# Nanobody substitutions against a cyanobacterial DUF2288 protein

A phenylalanine on a strand marks this site on the target, a DUF2288 domain-containing protein from Cyanobacteriota. Around it lie aliphatic side chains from a helical region and charged residues from loops.

Target sequence: MGNIHEQLLEELAEVEWSDLIPHAQRDALIVVSDSLNLIEVAEAIAGDRVAQVQNWIGEKLLEKPTQEQLSDWNSHPDNLFNTLIVQPFVLIQAVV

Starting nanobody: ELQLVESGGGLVQAGGSLTVSCAASGDFSGAAFVGWSRQAPGKERELVAEIWGKSFIDYADTVKGRFTISRDNAKNTLYLQMNSLKPEDTAMYYCAALYESNLGTAERHWGQGTQVTVSG

The predicted pose of the binder on its target:
Amino acid sequence: MGNIHEQLLEELAEVEWSDLIPHAQRDALIVVSDSLNLIEVAEAIAGDRVAQVQNWIGEKLLEKPTQEQLSDWNSHPDNLFNTLIVQPFVLIQAVV
Amino acid sequence: ELQLVESGGGLVQAGGSLTVSCAASGDFSGAAFVGWSRQAPGKERELVAEIWGKSFIDYADTVKGRFTISRDNAKNTLYLQMNSLKPEDTAMYYCAALYESNLGTAERHWGQGTQVTVSG
Repeated sequence: MGNIHEQLLEELAEVEWSDLIPHAQRDALIVVSDSLNLIEVAEAIAGDRVAQVQNWIGEKLLEKPTQEQLSDWNSHPDNLFNTLIVQPFVLIQAVV
Repeated sequence: ELQLVESGGGLVQAGGSLTVSCAASGDFSGAAFVGWSRQAPGKERELVAEIWGKSFIDYADTVKGRFTISRDNAKNTLYLQMNSLKPEDTAMYYCAALYESNLGTAERHWGQGTQVTVSG
């Protein structure tokens, strides 16, 4: 067992929306609520913590991007997101 | 390249059960999302149930507790078991490997769909 937390911290990146568009085009994005910790979410998905992840999905704390969000972000391609890749997903959280 | 064929629809009485299937010509294993949507006459297509990755499942609130999505990776087949059916579940049911978005053009195929009609 590697230290998954340390690995995710190393992979955490702040990227512009323009760099995320290819991932949106292949339907890989999950939008993570501002109320959640992005590393914690990534750990739970990578560790297959089904009950915890299903709860977040059910509470709408993890969602696929809406059409309204995508339209807004395309109009502001400089918007910044904290990003983690947990295959097959790309997790994004807006930088406020 | 990926082709999807739905089957198993039909006419059923309210309170009844039905399973619809989606056979894929290709491998689902790389898809971030696979699932079922439905469209009733005069209404927009809506998500019914979706598997995220390997094991995480999202159900529409209107079907929670009544419908179960599953898949058989050996057969490249996606299933939707529908129990306690209601007339408002009447719709054409479609499967998809990738969810359409306004920005994303994924290589995706919606099949012709399979009609589920609930009377009663």

That residue, target Phe89, initially meets binder Ala32 and Phe33 of CDR1 and Trp52 of CDR2. Nearby, binder Glu50 forms a salt bridge with target Lys64, as does binder Arg108 with target Asp27. All structures and binding effects described here are computed rather than measured. Each variant is made from, and compared with, the best design so far, called the incumbent.

Variant 1. Phe56His changes a CDR2 residue whose ring rests against target Ile45, Asp48, Val50 and Val53. Computed binding goes down sharply. The variant cannot be placed reliably on the target, so its contacts are unknown. Histidine is smaller and more polar than phenylalanine, and probably covers this largely aliphatic patch poorly.

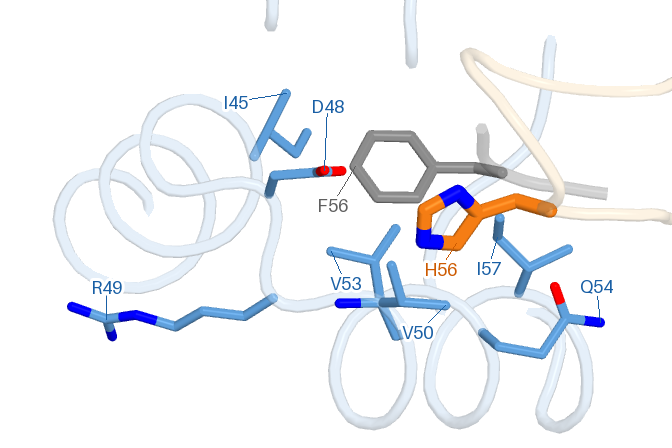
Phe56His beside target Ile45, Asp48, Val50 and Val53, with the old side chain gray, the new one orange and target residues blue. Each close-up shows one of several predicted models, with close polar atoms joined by dashes; the text goes by what most predictions agree on, which may be fewer bonds.

Variant 2. Phe33Tyr adds a hydroxyl to the ring touching target Asp27, Lys64 and Phe89, while Phe56Leu replaces the ring on the aliphatic patch. The pair is predicted to bind far worse, and no dependable complex emerges. Neither substitution is isolated, but together with variant 1 the result suggests that binder position 56 needs a large, flat, nonpolar side chain.

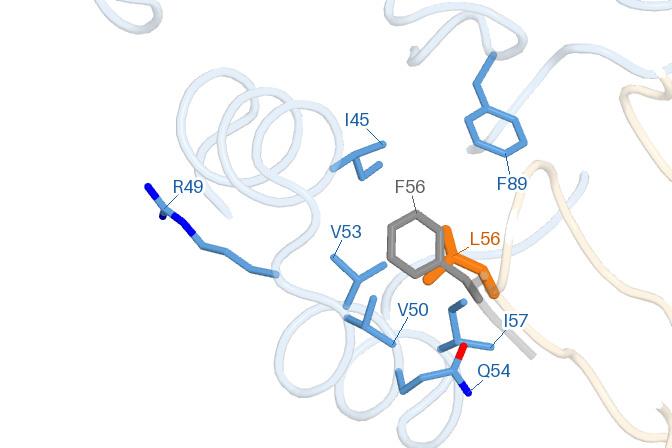
Phe56Leu with target Ile45, Val50, Val53, Ile57 and Phe89.

Variant 3. Ile57Val shortens a binder CDR2 residue that only grazes target Gln54 and the target's own Ile57. Computed binding is about level, and the starting design remains the incumbent. The valine makes a backbone hydrogen bond to target Gln54. Such a bond needs no particular side chain, which may be why losing a methyl group matters little.

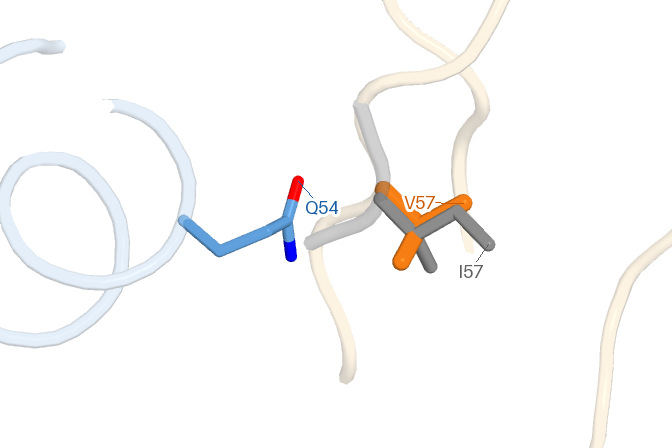
Binder substitution Ile57Val next to target Gln54.

Variant 4. Asn102Gln lengthens a CDR3 amide that has no lasting contact with the target. Predicted binding is essentially unchanged, and the substitution is not kept. The glutamine also stays free of the target, which likely accounts for the result. Binder Leu98 gains a contact with target Arg26, to no evident benefit.

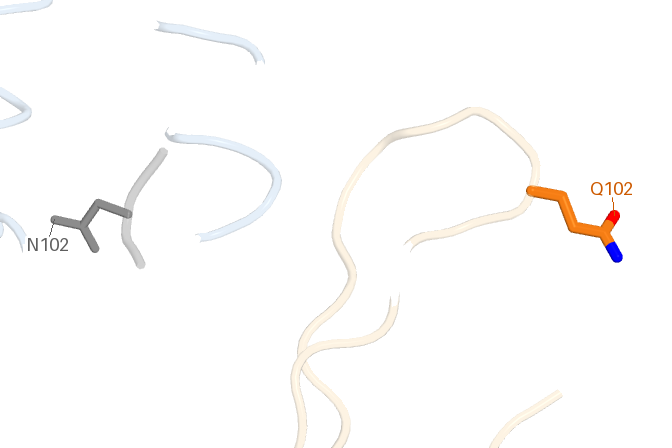
Asn102Gln in an overlay of the two binders, with no target residue near enough to draw.

Variant 5. Gly53Tyr puts a large ring at a CDR2 position that lightly brushes target Pro88 and Phe89. This variant is predicted to bind far worse. Its placement on the target is uncertain. There may be too little room here for a bulky side chain, or the loop may depend on backbone angles that glycine adopts most easily.

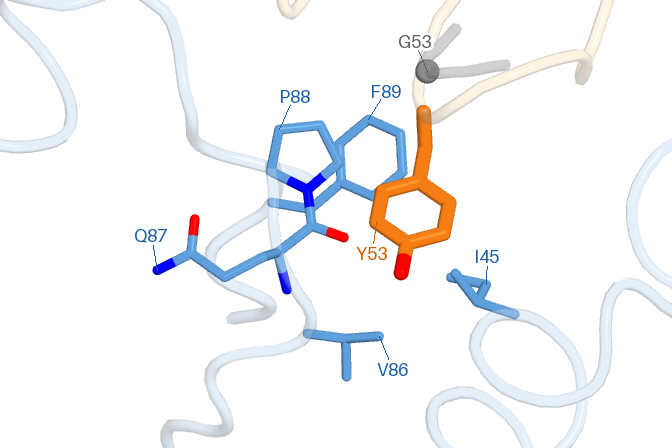
Gly53Tyr in an overlay, with target Ile45, Val86, Gln87, Pro88 and Phe89.

Variant 6. Phe33Tyr is paired with Leu103Tyr in CDR3. The phenylalanine lies against target Asp27, Lys64 and Phe89, whereas the leucine has no regular partner. Computed binding holds steady, so the incumbent stays. Binder Tyr33 keeps the same neighbours, and Tyr103 does not settle on the target. The hydroxyl at position 33 appears tolerated, which points to Phe56Leu as the likelier cause of the loss in variant 2.

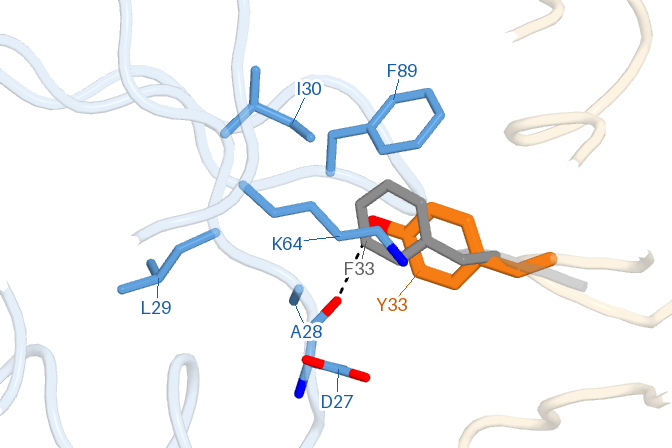
Phe33Tyr among target Asp27, Ala28, Ile30, Lys64 and Phe89.

Variant 7. Phe33Tyr, at the ring beside target Asp27, Lys64 and Phe89, now comes with Ser55Gly, which removes a CDR2 side chain hydrogen-bonded to target Asp48. Computed binding goes down. Binder Gly55 merely skims target Val50 and Gln54, while Tyr33 hydrogen-bonds to the backbone of target Asp27 and still meets Lys64 and Phe89. Binder Glu100 gains a salt bridge to target Arg26, and binder Ala32 leaves target Phe89. Given variant 6, the lost serine bond or a looser CDR2 is the more plausible cause.

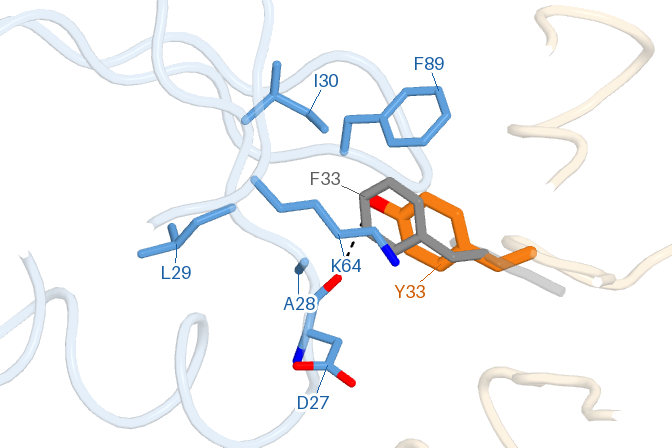
Phe33Tyr with target Asp27, Leu29, Lys64 and Phe89.

Variant 8. Gly30Trp and Phe33Gln both alter CDR1, where the glycine just reaches target Pro88 and the phenylalanine contacts target Asp27, Lys64 and Phe89. Predicted binding falls steeply, and the model finds no convincing arrangement for the complex. Loss of the ring at position 33, added bulk at position 30, or both could be responsible.

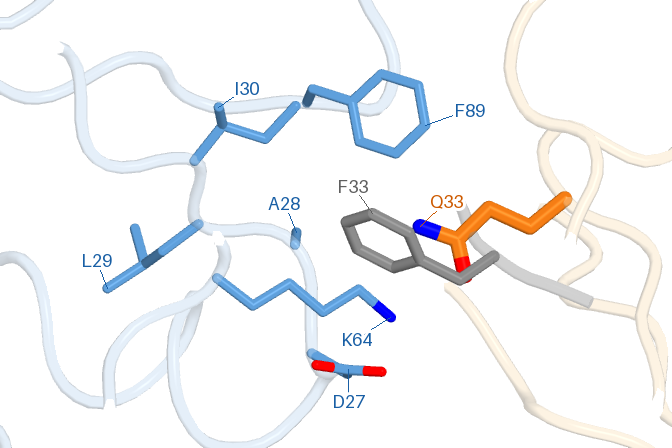
Phe33Gln beside target Asp27, Ile30, Lys64 and Phe89.

Variant 9. Leu103Ile moves the branch point of a CDR3 side chain that makes no persistent target contact. The variant is predicted to bind about as well as the incumbent and is not adopted. Isoleucine finds no steady partner either. As with tyrosine in variant 6, this position seems to contribute little to the interface.

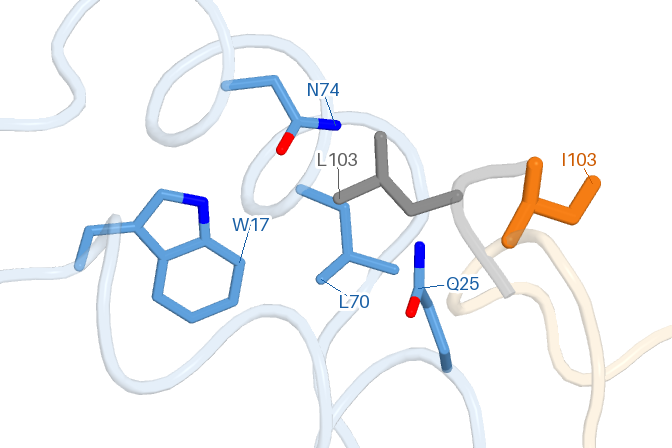
Leu103Ile with target Trp17, Gln25, Leu70 and Asn74.

Variant 10. Gly53Leu enlarges the binder residue at the edge of target Pro88 and Phe89, and Tyr99His changes a CDR3 residue with no stable target contact. The result is a large drop in computed binding, with no trustworthy structure to inspect. An effect of the histidine cannot be excluded, but this and variant 5 both fit a need for glycine's small size or flexibility at position 53.

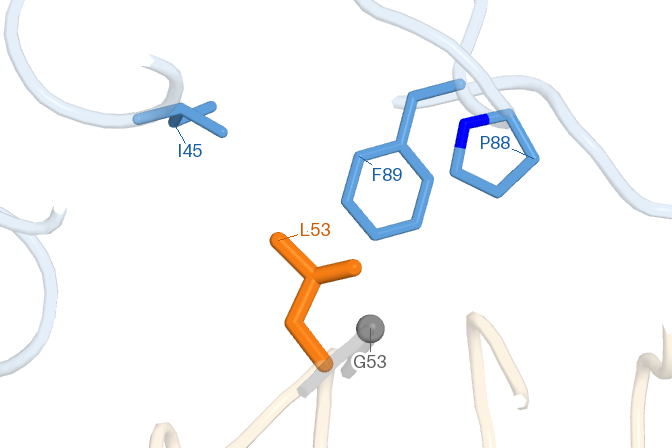
Gly53Leu near target Ile45, Pro88 and Phe89.

Variant 11. Asp58Glu adds a methylene to a CDR2 acid lying against target Ile57. Computed binding goes up, and this variant becomes the incumbent. The glutamate touches the same isoleucine, so the contacts alone do not explain the gain. Its longer chain may offer more nonpolar surface while letting the carboxylate stay in water.

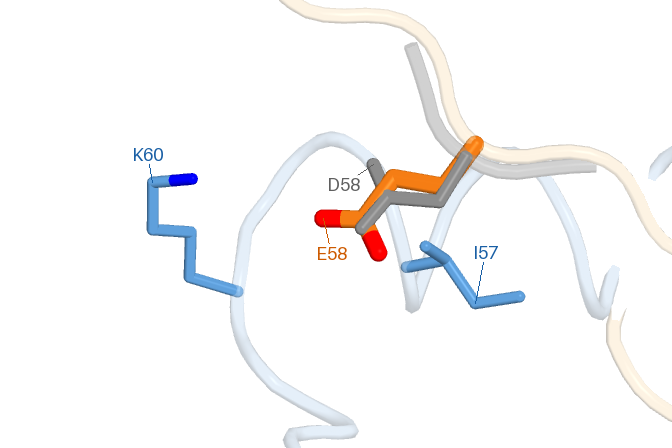
Asp58Glu beside target Ile57 and Lys60.

Variant 12. Phe33Trp enlarges a ring that, in the new incumbent, touches target Asp27, Ala28, Ile30, Lys64 and Phe89. The variant is predicted to bind far worse. No reliable binding geometry is found. With the rest of CDR1 unchanged, the indole may be unable to fit the space that phenylalanine occupies.

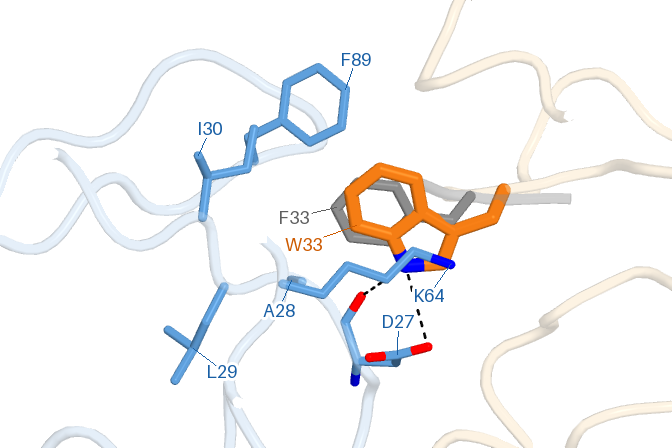
Phe33Trp among target Asp27, Ala28, Ile30, Lys64 and Phe89.

Variant 13. Glu100Gln removes the charge from a CDR3 residue in marginal contact with target Gln25. Binding is predicted to be worse. The glutamine lies against target Arg26 but cannot form the salt bridge that glutamate makes in variant 7. A negative charge near this arginine probably helps even when the two are not directly paired.

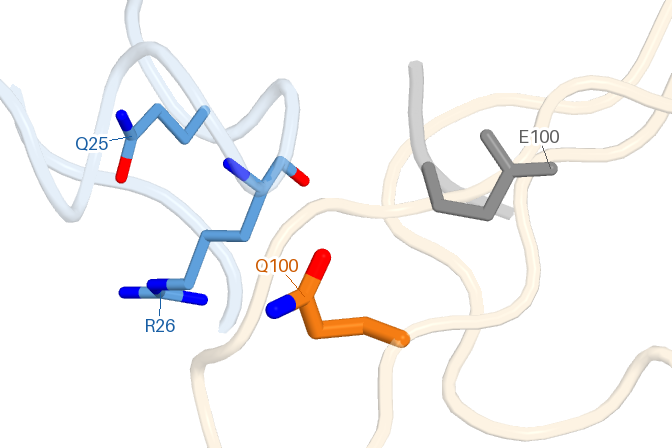
Glu100Gln in an overlay of the two binders, with target Gln25 and Arg26.

Variant 14. Gly30Met adds a flexible side chain where CDR1 passes lightly over target Pro88. Computed binding goes down. The methionine makes no sustained contact with the target, so it may restrict the loop's backbone while offering nothing in return. A preference for glycine here would also fit variant 8.

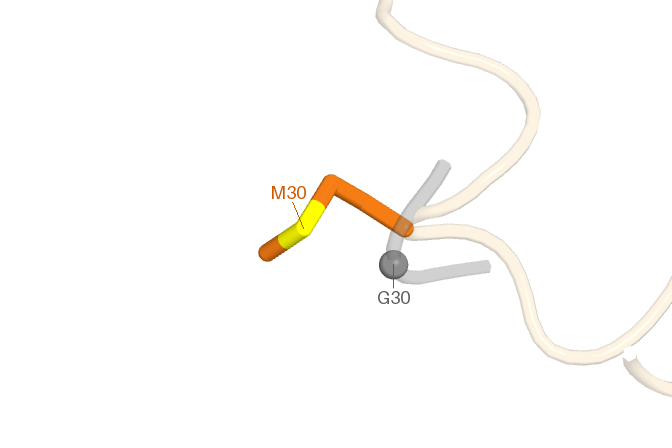
Gly30Met, with no target residue close enough to be shown.

Variant 15. Trp52Tyr shrinks the CDR2 aromatic that spans target Ile30, Ile57, Leu62, Glu63 and Phe89. Predicted binding is much weaker, and the nanobody has no well-defined position on the target. A single ring with a polar tip probably cannot cover this broad, mostly hydrophobic surface as the indole does.

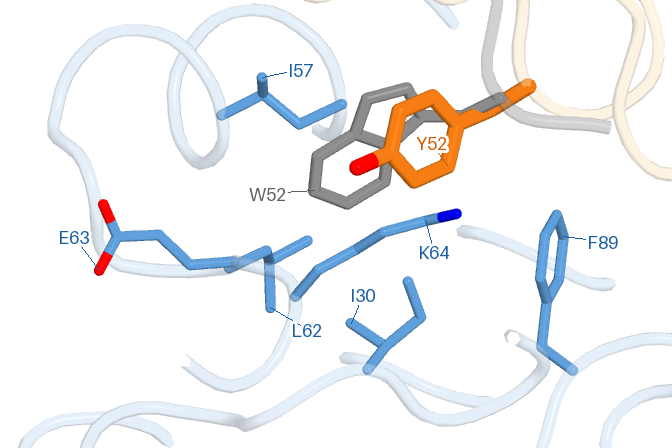
Trp52Tyr with target Ile30, Ile57, Leu62, Glu63 and Phe89.

Variant 16. Ala32Leu and Phe33Trp enlarge adjacent CDR1 residues. The alanine touches target Pro88 and Phe89, and the phenylalanine touches target Asp27, Ala28, Ile30, Lys64 and Phe89. The pair is predicted to bind better, and both substitutions join Glu58 in the incumbent. Binder Leu32 meets target Ala28, while Trp33 sits against target Asp27, Lys64 and Phe89 and hydrogen-bonds to the aspartate's backbone and side chain. Elsewhere, binder Glu100 forms a salt bridge with target Arg26, and the binder's own Lys64 bonds to the backbone of target Gly58. Binder Trp52 and Phe56 lose touch with target Phe89, and binder Arg108 is no longer near the like charge of target Lys64. Only Ala32Leu separates this design from variant 12, so the leucine is what makes tryptophan acceptable, perhaps by shifting how CDR1 sits.

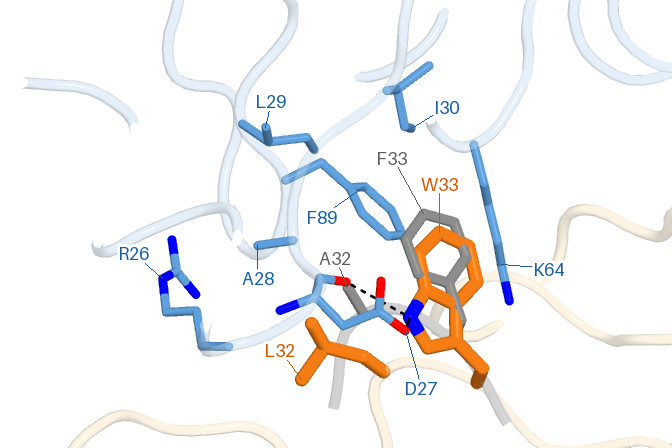
Ala32Leu and Phe33Trp with target Arg26, Asp27, Ala28, Lys64 and Phe89.

Variant 17. Trp33Tyr replaces the indole that hydrogen-bonds to target Asp27 and lies against that residue, Lys64 and Phe89. Computed binding goes up by a wide margin, making this the incumbent. The tyrosine retains target Lys64 and Phe89 but gives up the aspartate. Binder Trp52 regains target Phe89 and also reaches Lys64, while binder Ala106 settles against target Asp27. The smaller ring plausibly lets its neighbours close in, and that fit may outweigh the lost hydrogen bonds. Tyrosine shows no such advantage in the earlier variants, but those have Ala32 and Asp58 and are compared with phenylalanine.

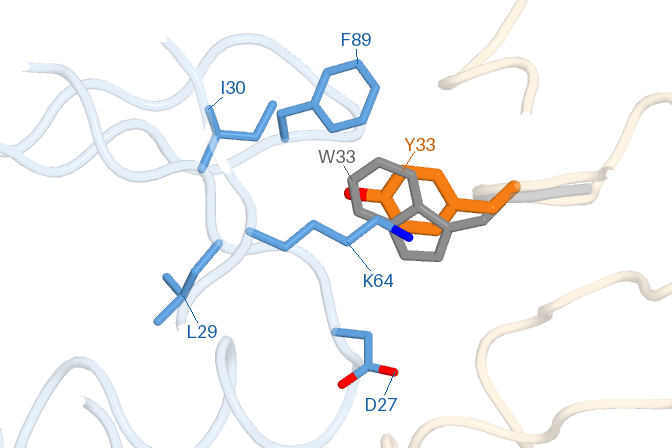
Trp33Tyr beside target Asp27, Leu29, Ile30, Lys64 and Phe89.

Variant 18. Tyr33Arg puts a positive charge in place of the ring on target Lys64 and Phe89, and Thr105Gln changes a CDR3 residue at the fringe of target Gln25 and Arg26. The variant is predicted to bind far worse and is dropped. Binder Arg33 forms a salt bridge with target Asp27 and bonds to its backbone, but loses Phe89 and lies against the positively charged Lys64. Binder Gln105 remains peripheral. Binder Trp52, Phe56 and Ala106 part from target Leu62, Asp48 and Asp27, respectively. Repulsion and the missing ring are the likely causes, although the two substitutions are not tested separately.

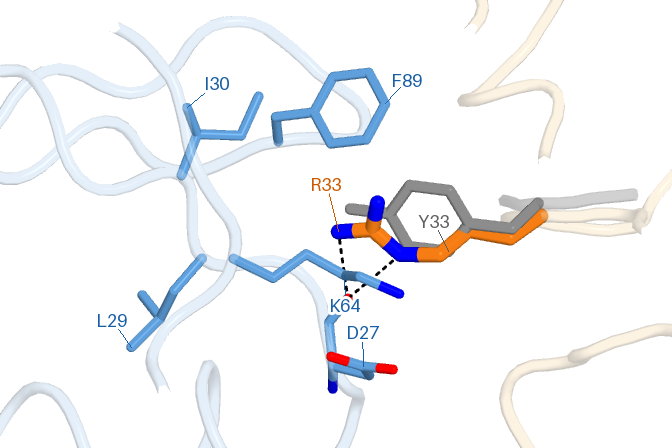
Tyr33Arg with target Asp27, Leu29, Ile30, Lys64 and Phe89.

The best design overall is variant 17, which carries Ala32Leu, Phe33Tyr and Asp58Glu. It is predicted to bind far better than the starting nanobody, and its interface is modelled with confidence.

Final sequence: ELQLVESGGGLVQAGGSLTVSCAASGDFSGALYVGWSRQAPGKERELVAEIWGKSFIEYADTVKGRFTISRDNAKNTLYLQMNSLKPEDTAMYYCAALYESNLGTAERHWGQGTQVTVSG

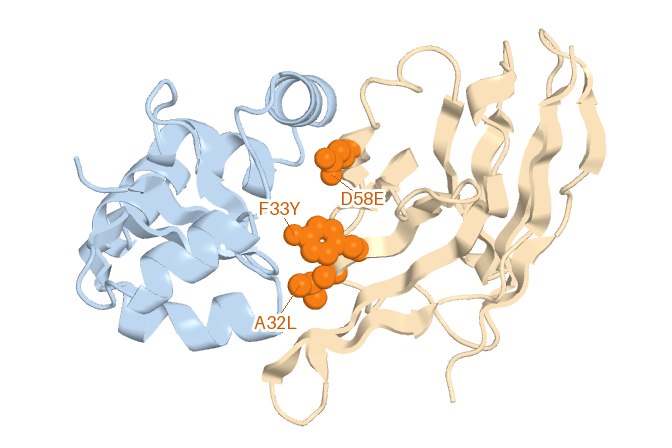
The whole final complex, with the target pale blue, the binder pale orange and the side chains that differ from the start as orange spheres.

The predictions favor an aromatic core on the binder: Trp52 across the surface around target Ile30, Leu62 and Phe89, Phe56 on the patch formed by target Ile45, Val50 and Val53, and a ring at position 33 against target Lys64 and Phe89. Binder positions 32 and 33 are best chosen together. Leu32, touching target Ala28 and Pro88, with Tyr33 is the most favored pairing tried, though leucine with phenylalanine is untested.

Around that core, the predictions favor binder Glu58 against target Ile57, a negative charge at binder position 100 facing target Arg26, and probably binder Ser55 for its hydrogen bond to target Asp48. The substitutions tried at binder positions 57, 102 and 103 make little computed difference. The predictions argue against smaller or more polar side chains at binder positions 52 and 56, bulk in place of Gly30 or Gly53, and probably any trade of the ring at position 33 for a polar or positive chain, even one that gains a salt bridge.